# A nanobody against an ankyrin repeat protein

The target, an ankyrin repeat domain-containing protein from Actinomycetes: MENTWTPAHQAVEDEDAKTLARLLANGVDPDEVCHNMTLLTHAIDMEGDGALQSGSPLSVHTTAVLLAFGADPQLADPGGHTPLDLALSYGHNLATRLLQQHINAEDAPTQARG

The starting nanobody: QVQLQESGGGLVQPGGSLRLSCAASGRTSSTDSSSWFRQAPGKEREFVAVARPGNIPSFYADSVQGRFTVSRDDAKNTVYLQMNSLKPEDTAVYYCAIGKGFSPYSPYDYWGQGTQVTVSS

This is the structural model for those sequences.
């Protein structure tokens, strides 16, 4: 099987937040899909699985970069799994909190009008 | 050492269903993922589905999303692939694999010998 991630998805796979930020700043779609993963669901999977396999504390770096560049925190992957669903499944509390803050910020003007 | 044995393949008409099983013998880890791959003649092996540990959602290739379901029975050390709405394009040898990967493209440590699925009128 040939593994052909796009450059942004490869940066997520490598947990390389610097390269990811550079690519996003140069115009890569923060909601890019590769192999049925959005960048954000890929990042949460990488962070969650890395902690599960190593027992190390959870990282939120690539997730945070994606959200900062406008990734939709509610966009499900093609399989219907939202970033929040995945973060909760892994017990990835930092990602859960960060996602919720961005969701609340997106909804605030609408709810304030109501 | 882990050995994997697939079963449940066969000949089925388009629109039909099959359920594949993959029984693992030997020691596996509770953090292992169990995956299905397939290879049609003259094509590269491709990812089909992965059952991930715990409550982490299963993940599917685009071509099978909505038609195939992967599941695990940890008590039997077995993973299943329920294949519904089968198409001629699903004809392939189906392999199961077990390893530490979370994604369809992670390396897997152990592979089965495969079971043939043929979808034909």
């Amino acid at each position: 099987m040939e593994n052909t991630w796009t450059p942004a998805h490869q940066a997520v796979e490598d947990e390389d937040a610097k390269t990811l930020a550079r690519l996003l700043a140069n115009g890569v779609d923060p909601d890019e899909v590769c192999h049925n993963m959005t960048l954000l669901t890929h990042a949460i999977d990488m962070e969650g699985d890395g902690a599960l396999q190593s027992g190390s504390p959870l990282s939120v770096h690539t997730t945070a970069v994606l959200l900062a560049f406008g990734a939709d925190p509610q966009l499900a992957d093609p399989g219907g799994h939202t970033p929040l669903d995945l973060a909760l499944s892994y017990g990835h509390n930092l990602a859960t909190r960060l996602l919720q803050q961005h969701i609340n910020a997106e909804d605030a003007p609408t709810q304030a009008r109501g | 050492q882990v050995q994997l044995q697939e079963s449940g393949g066969g000949l089925v008409q388009p629109g039909g269903s099959l359920r594949l099983s993959c029984a693992a013998s030997g020691r596996t880890s509770s953090t292992d993922s169990s995956s299905w791959f397939r290879q049609a003649p003259g094509k590269e092996r491709e990812f089909v589905a992965v059952a991930r540990p715990g409550n982490i959602p299963s993940f599917y290739a685009d071509s099978v999303q909505g038609r195939f379901t992967v599941s695990r029975d940890d008590a039997k050390n077995t993973v299943y692939l329920q294949m519904n709405s089968l198409k001629p394009e699903d004809t392939a040898v189906y392999y199961c694999a077990i390893g530490k990967g979370f994604s369809p493209y992670s390396p897997y440590d152990y592979w089965g010998q495969g079971t043939q699925v043929t979808v034909s009128s």

On the target, the site combined a helical surface, including acidic D45 and D49, polar Q53 and hydrophobic M46, L52, L86 and Y90, with loops carrying W5, H35, N36, M37 and H81. The nanobody met it mainly through CDR2 and CDR3. Residues are numbered sequentially along each chain, without an antibody numbering scheme, and every mutation was in the binder. All structures and changes in binding were computed, not measured.

## Step 1: F102K

In CDR3, F102 lay against the target's D45, M46 and D49. Replacing it with lysine was predicted to be harmful, and the starting design stayed. The variant had no reliable pose. A positive charge might seem suited to these aspartates, but the position probably needed nonpolar bulk more.

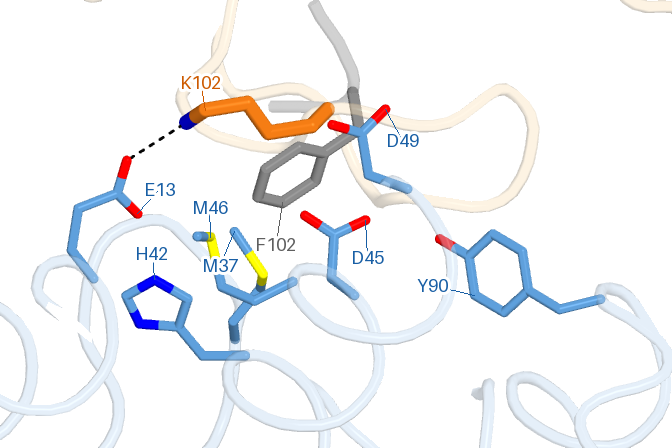
F102K near target D45, M46 and D49, with the old side chain gray, the new one orange and target residues blue, as in all close-ups. Each close-up shows one of several predicted models, with close polar atoms joined by dashes; the text follows the consensus of the predictions, so the two can differ.

## Step 2: F102L

The same phenylalanine was next changed to leucine. This variant was predicted to bind more tightly and became the running best. L102 rested on the target's D49, L52 and Y90, and the backbones of binder residues 102 and 103 hydrogen-bonded to D49, although binder T31 lost its bond to target Q53. A smaller hydrophobic side chain may have let the loop settle against the helix.

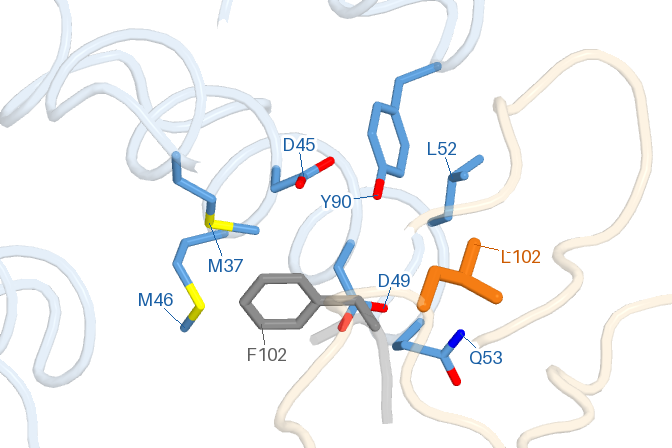
F102L among target D45, M46, D49, L52 and Y90.

## Step 3: Y108R

Y108, later in CDR3, had no lasting contact with the target. Arginine there brought a predicted gain and was carried forward. It made no steady contact either, and framework F37 lost its packing on target M1. The contacts do not explain the result, though added positive charge might favor an acidic target from a distance.

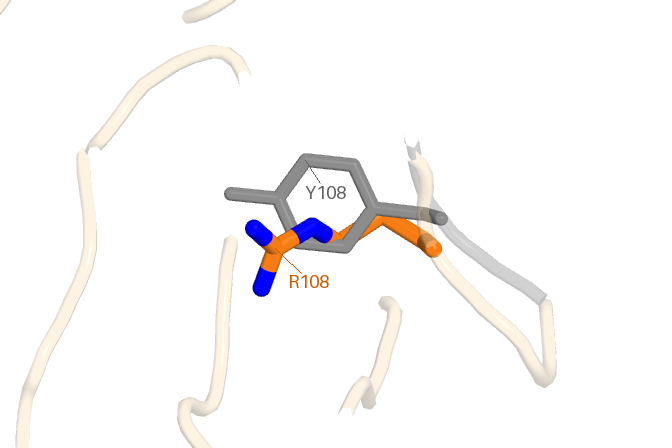
Y108R, with no target residue close enough to draw.

## Step 4: F59Y

F59 in CDR2 packed against the target's loop residues N36 and M37. Tyrosine, which adds only a hydroxyl, caused a large predicted loss and was dropped. Yet Y59 kept the packing and hydrogen-bonded to the target backbone at H35, N36 and M37. Stripping water from these polar groups may have cost more than the new bonds repaid.

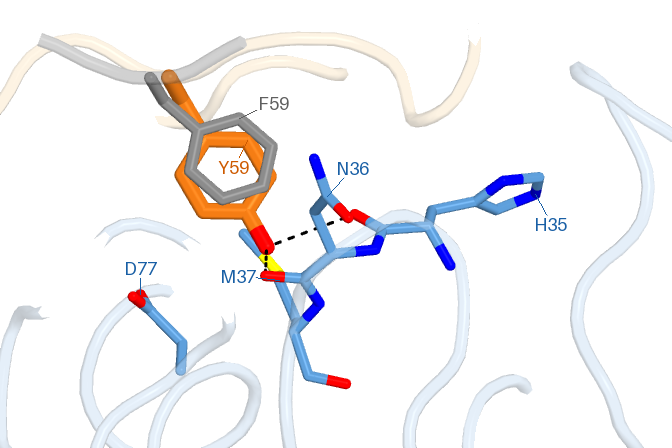
F59Y beside target H35, N36, M37 and D77.

## Step 5: I56V

In the running best, I56 of CDR2 touched the target's S89 and Y90. Shortening it to valine was predicted to weaken binding, so isoleucine stayed. V56 reached Y90 but not S89, while binder K100 gained a backbone bond to target Q53. Isoleucine's extra carbon probably helped cover the helix surface.

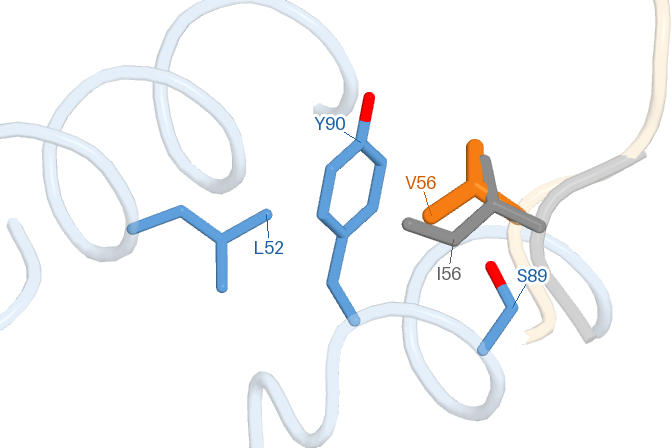
I56V near target L52, S89 and Y90.

## Step 6: G101S

G101 in CDR3 only grazed the target's D49 and Q53. Serine was predicted to be helpful and joined the running best. S101 hydrogen-bonded to D49, and binder S103 gained bonds to D45 and D49. These small hydroxyl donors suited the carboxylates, apparently outweighing the packing lost between L102 and target Y90 and between S103 and D49.

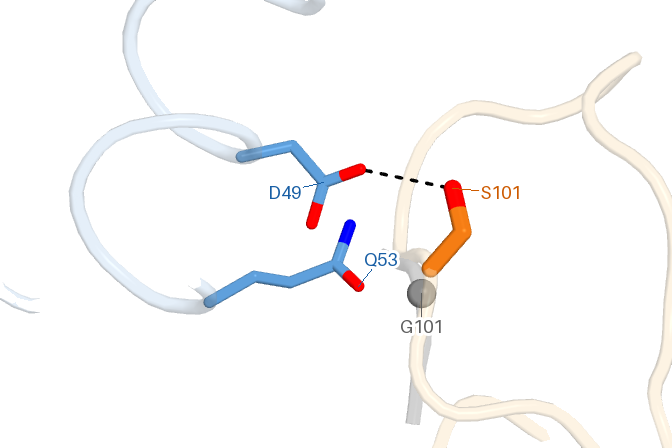
G101S next to target D49 and Q53.

## Step 7: Y105G

Y105 in CDR3 lay against the target's N3, W5 and H35 and hydrogen-bonded to the H35 backbone. With glycine in its place, the design was predicted to bind far more weakly and was discarded. G105 held no steady contact. The ring had probably anchored CDR3 to the target's loops, and glycine may also have loosened the backbone.

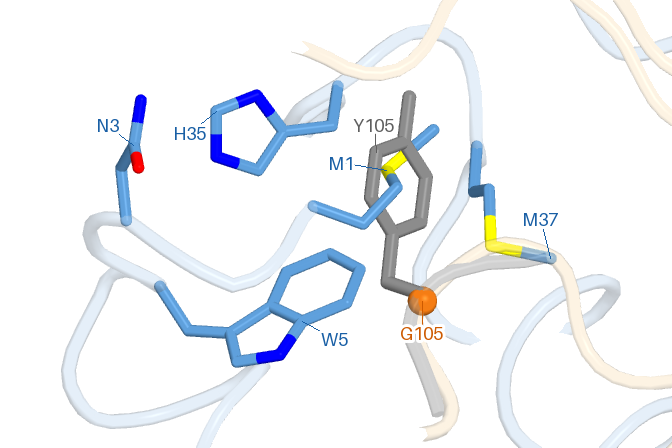
Y105G near target N3, W5, H35 and M37.

## Step 8: L102F

L102 now packed on target D49 and bonded to it through the backbone. Restoring phenylalanine proved inferior by the score, and leucine remained. F102 kept those contacts and added L52 and Y90, while binder K100 and S106 bonded to target Q53 and E13. However, S103 lost its hydrogen bonds to D45 and D49, suggesting that the larger ring shifted its neighbor out of position.

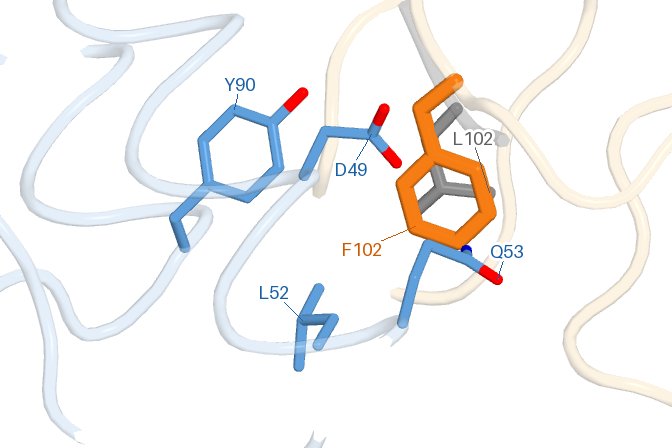
L102F beside target D49, L52, Q53 and Y90.

## Step 9: R52F

R52 in CDR2 formed a salt bridge with the target's D45. Exchanging it for phenylalanine was predicted to be very harmful, and arginine was retained. No dependable pose emerged. A nonpolar ring cannot pair with a carboxylate, so the mutation probably removed an interaction that held the nanobody in place.

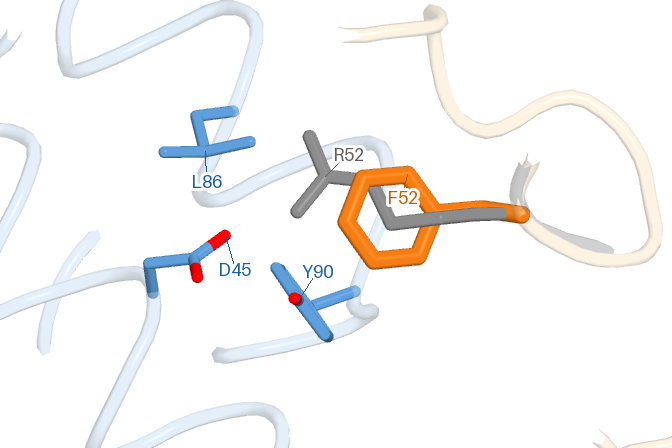
R52F laid onto the earlier design's pose, near target D45, L86 and Y90.

## Step 10: S33A

S33 in CDR1 made no persistent contact with the target. Alanine was predicted to be harmless but no improvement, and was not adopted. A33 also stayed clear of the target. Some CDR3 contacts shifted, including the loss of S103's bond to target D49, with little apparent net effect.

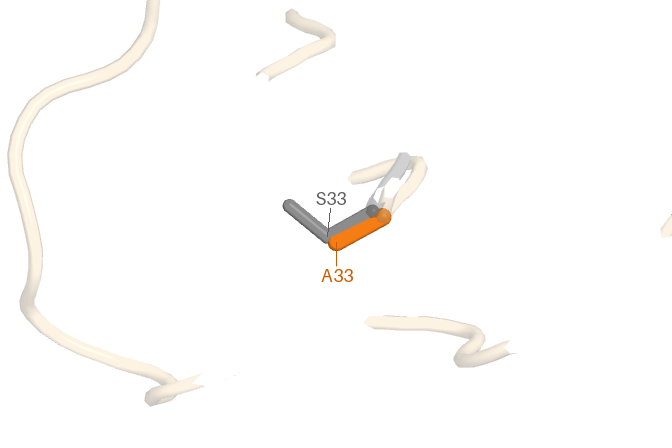
S33A, with no target residue within drawing range.

## Step 11: S29F

S29, also in CDR1, likewise lacked a steady partner on the target. Phenylalanine left predicted binding about the same, and the running best stood. F29 found no partner either, though CDR3 contacts varied somewhat. Hydrophobic bulk presumably offered little without a surface to cover.

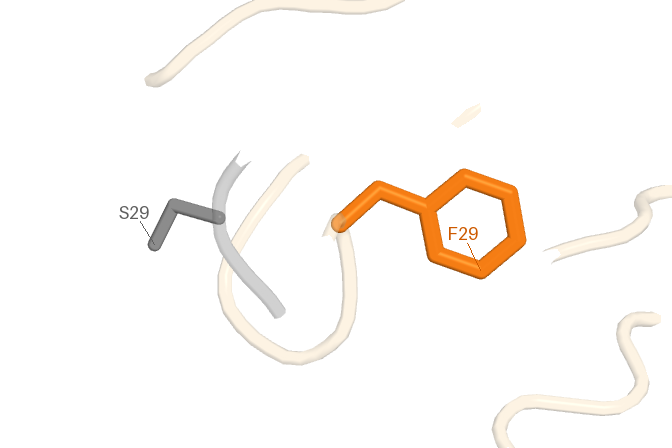
S29F, with no target residue near enough to show.

## Step 12: P57M

P57 in CDR2 sat against the target's H81 and L86. Methionine gave a predicted loss and was set aside. M57 kept both contacts and reached D85, but binder I56 lost touch with target S89. Proline's rigidity may have positioned the loop better than a longer, flexible side chain could.

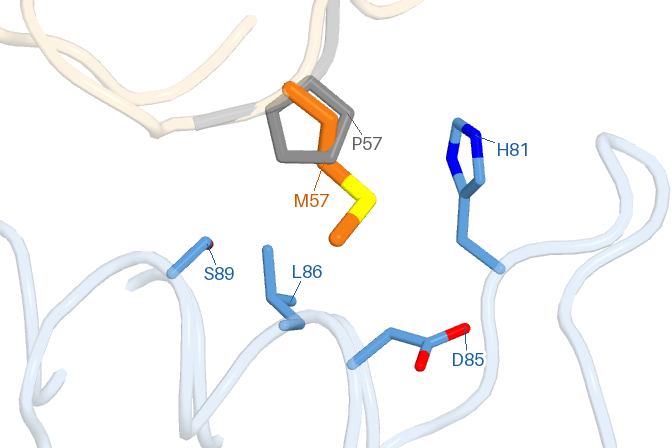
P57M near target H81, D85, L86 and S89.

## Step 13: F59V

F59, still packed on the target's N36 and M37, was changed to valine. The variant was far inferior by the score and was not kept. V59 merely brushed H35. Binder N55 gained a backbone bond to target S89, but P104 left target M37 and S103 lost its bonds to D45 and D49. Valine was nonpolar but probably too short to fill the ring's place.

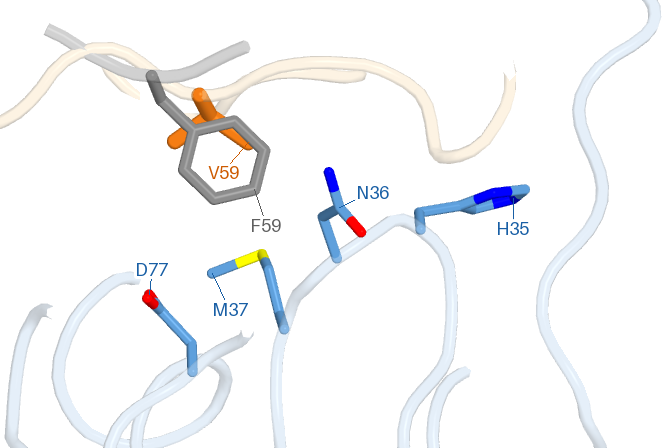
F59V beside target H35, N36, M37 and D77.

## Step 14: F59Q

Glutamine, longer than valine and polar, next replaced the ring that lay on target N36 and M37. Predicted binding fell sharply, so F59 stayed. Q59 scarcely reached M37. The N55 bond appeared again, but S103 lost its aspartate bonds and Y105 its bond to target H35, suggesting that F59 also helped seat CDR3.

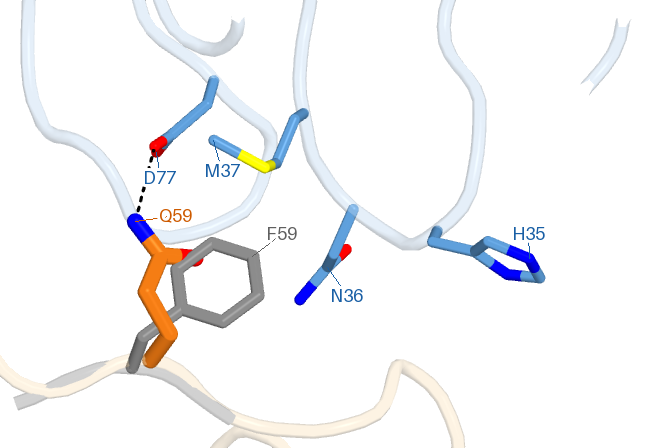
F59Q with target H35, N36, M37 and D77.

## Step 15: F59N

Asparagine, a shorter amide, was then tried in place of F59 against the same loop. It brought a large predicted loss and was rejected. The complex could not be modelled with confidence. Taken together, the substitutions suggested that this position needed both the size and the nonpolar character of phenylalanine.

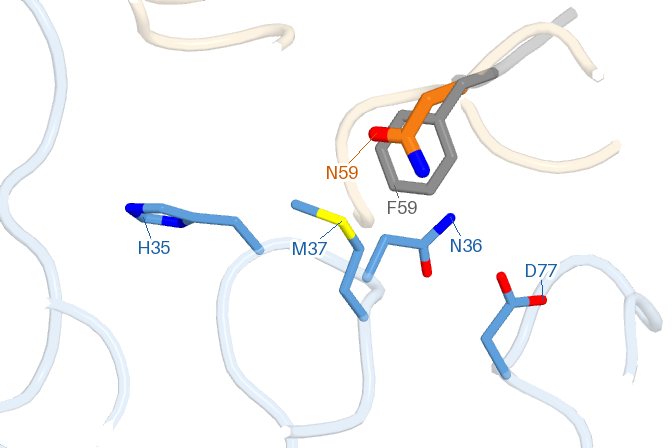
F59N near target H35, N36, M37 and D77.

## Step 16: S103H

S103 in CDR3 hydrogen-bonded to the target's D45 and D49. The histidine variant was predicted to bind more tightly and became the running best. H103 bonded to E13 and D45 and packed against E13, M37, M46 and D49. Binder L102 traded its packing on D49 for Y90, and K100 regained its backbone bond to Q53. The imidazole probably suited this mixed patch, offering nitrogens to the acids and a flat face to the methionines.

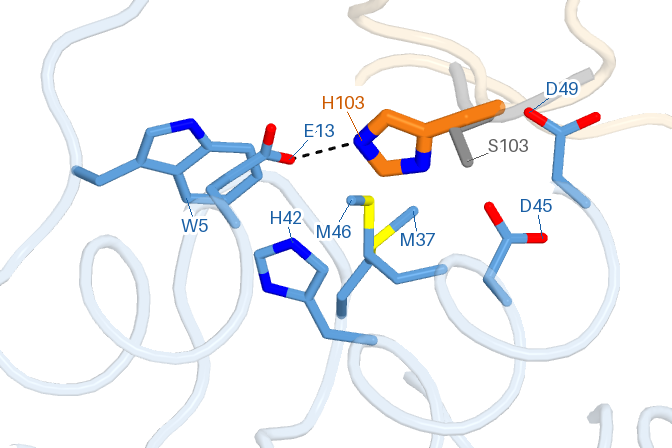
S103H among target E13, M37, D45, M46 and D49.

## Step 17: N55G

N55 in CDR2 made only glancing contact with the target's S89. Glycine was predicted to be neutral and was not carried forward. G55 skimmed S89 in the same way, while binder P57 lost its packing on target L86. The asparagine side chain seemed to contribute little.

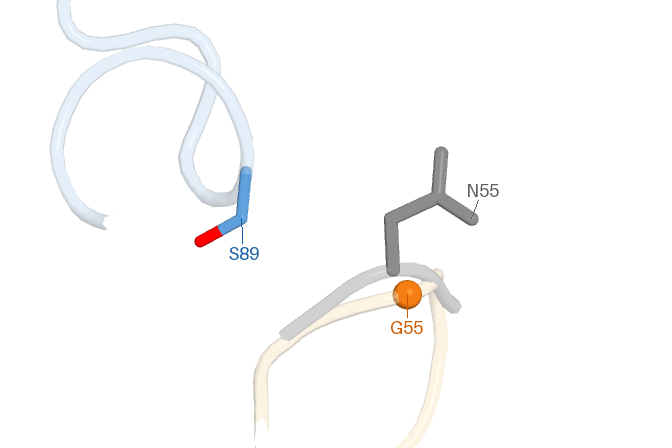
N55G next to target S89.

## The final design

The best design overall came from step 16: QVQLQESGGGLVQPGGSLRLSCAASGRTSSTDSSSWFRQAPGKEREFVAVARPGNIPSFYADSVQGRFTVSRDDAKNTVYLQMNSLKPEDTAVYYCAIGKSLHPYSPRDYWGQGTQVTVSS

It carried G101S, F102L, S103H and Y108R, all in CDR3. It was predicted to bind far more tightly than the starting nanobody, and its interface was modelled with confidence.

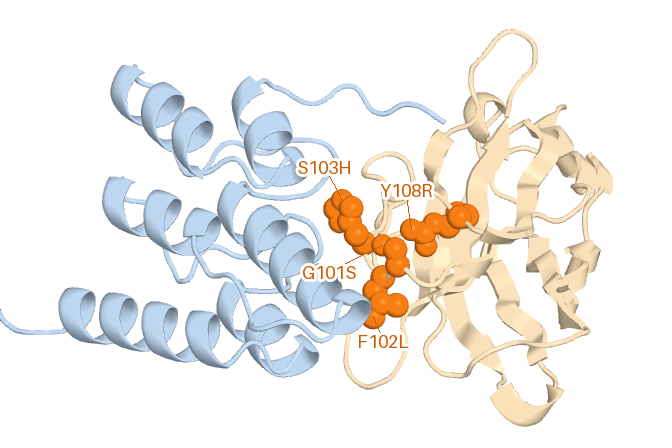
The whole final complex, with the target pale blue, the binder pale orange and side chains that differ from the start as orange spheres.

## What the target wants

On the target's acidic helical surface, the predictions favored specific partners: binder R52 for a salt bridge to D45, a small hydrogen-bond donor at 101 for D49, and histidine at 103 to bridge E13 and D45 while covering M37 and M46. At 102 they preferred leucine, a medium hydrophobic residue, to phenylalanine or lysine. They also favored arginine at 108, for reasons the contacts left open.

Around that center, they favored F59 against the target's N36 and M37, Y105 against W5 and H35, I56 against S89 and Y90, and rigid P57 against H81 and L86. The mutations tried at binder positions 29, 33 and 55 mattered little. The predictions argued most strongly against removing the R52 charge, deleting the Y105 side chain, or making residue 59 smaller or more polar. They also warned against judging by added contacts alone, since Y59, M57 and the restored F102 each gained some and still lowered predicted binding.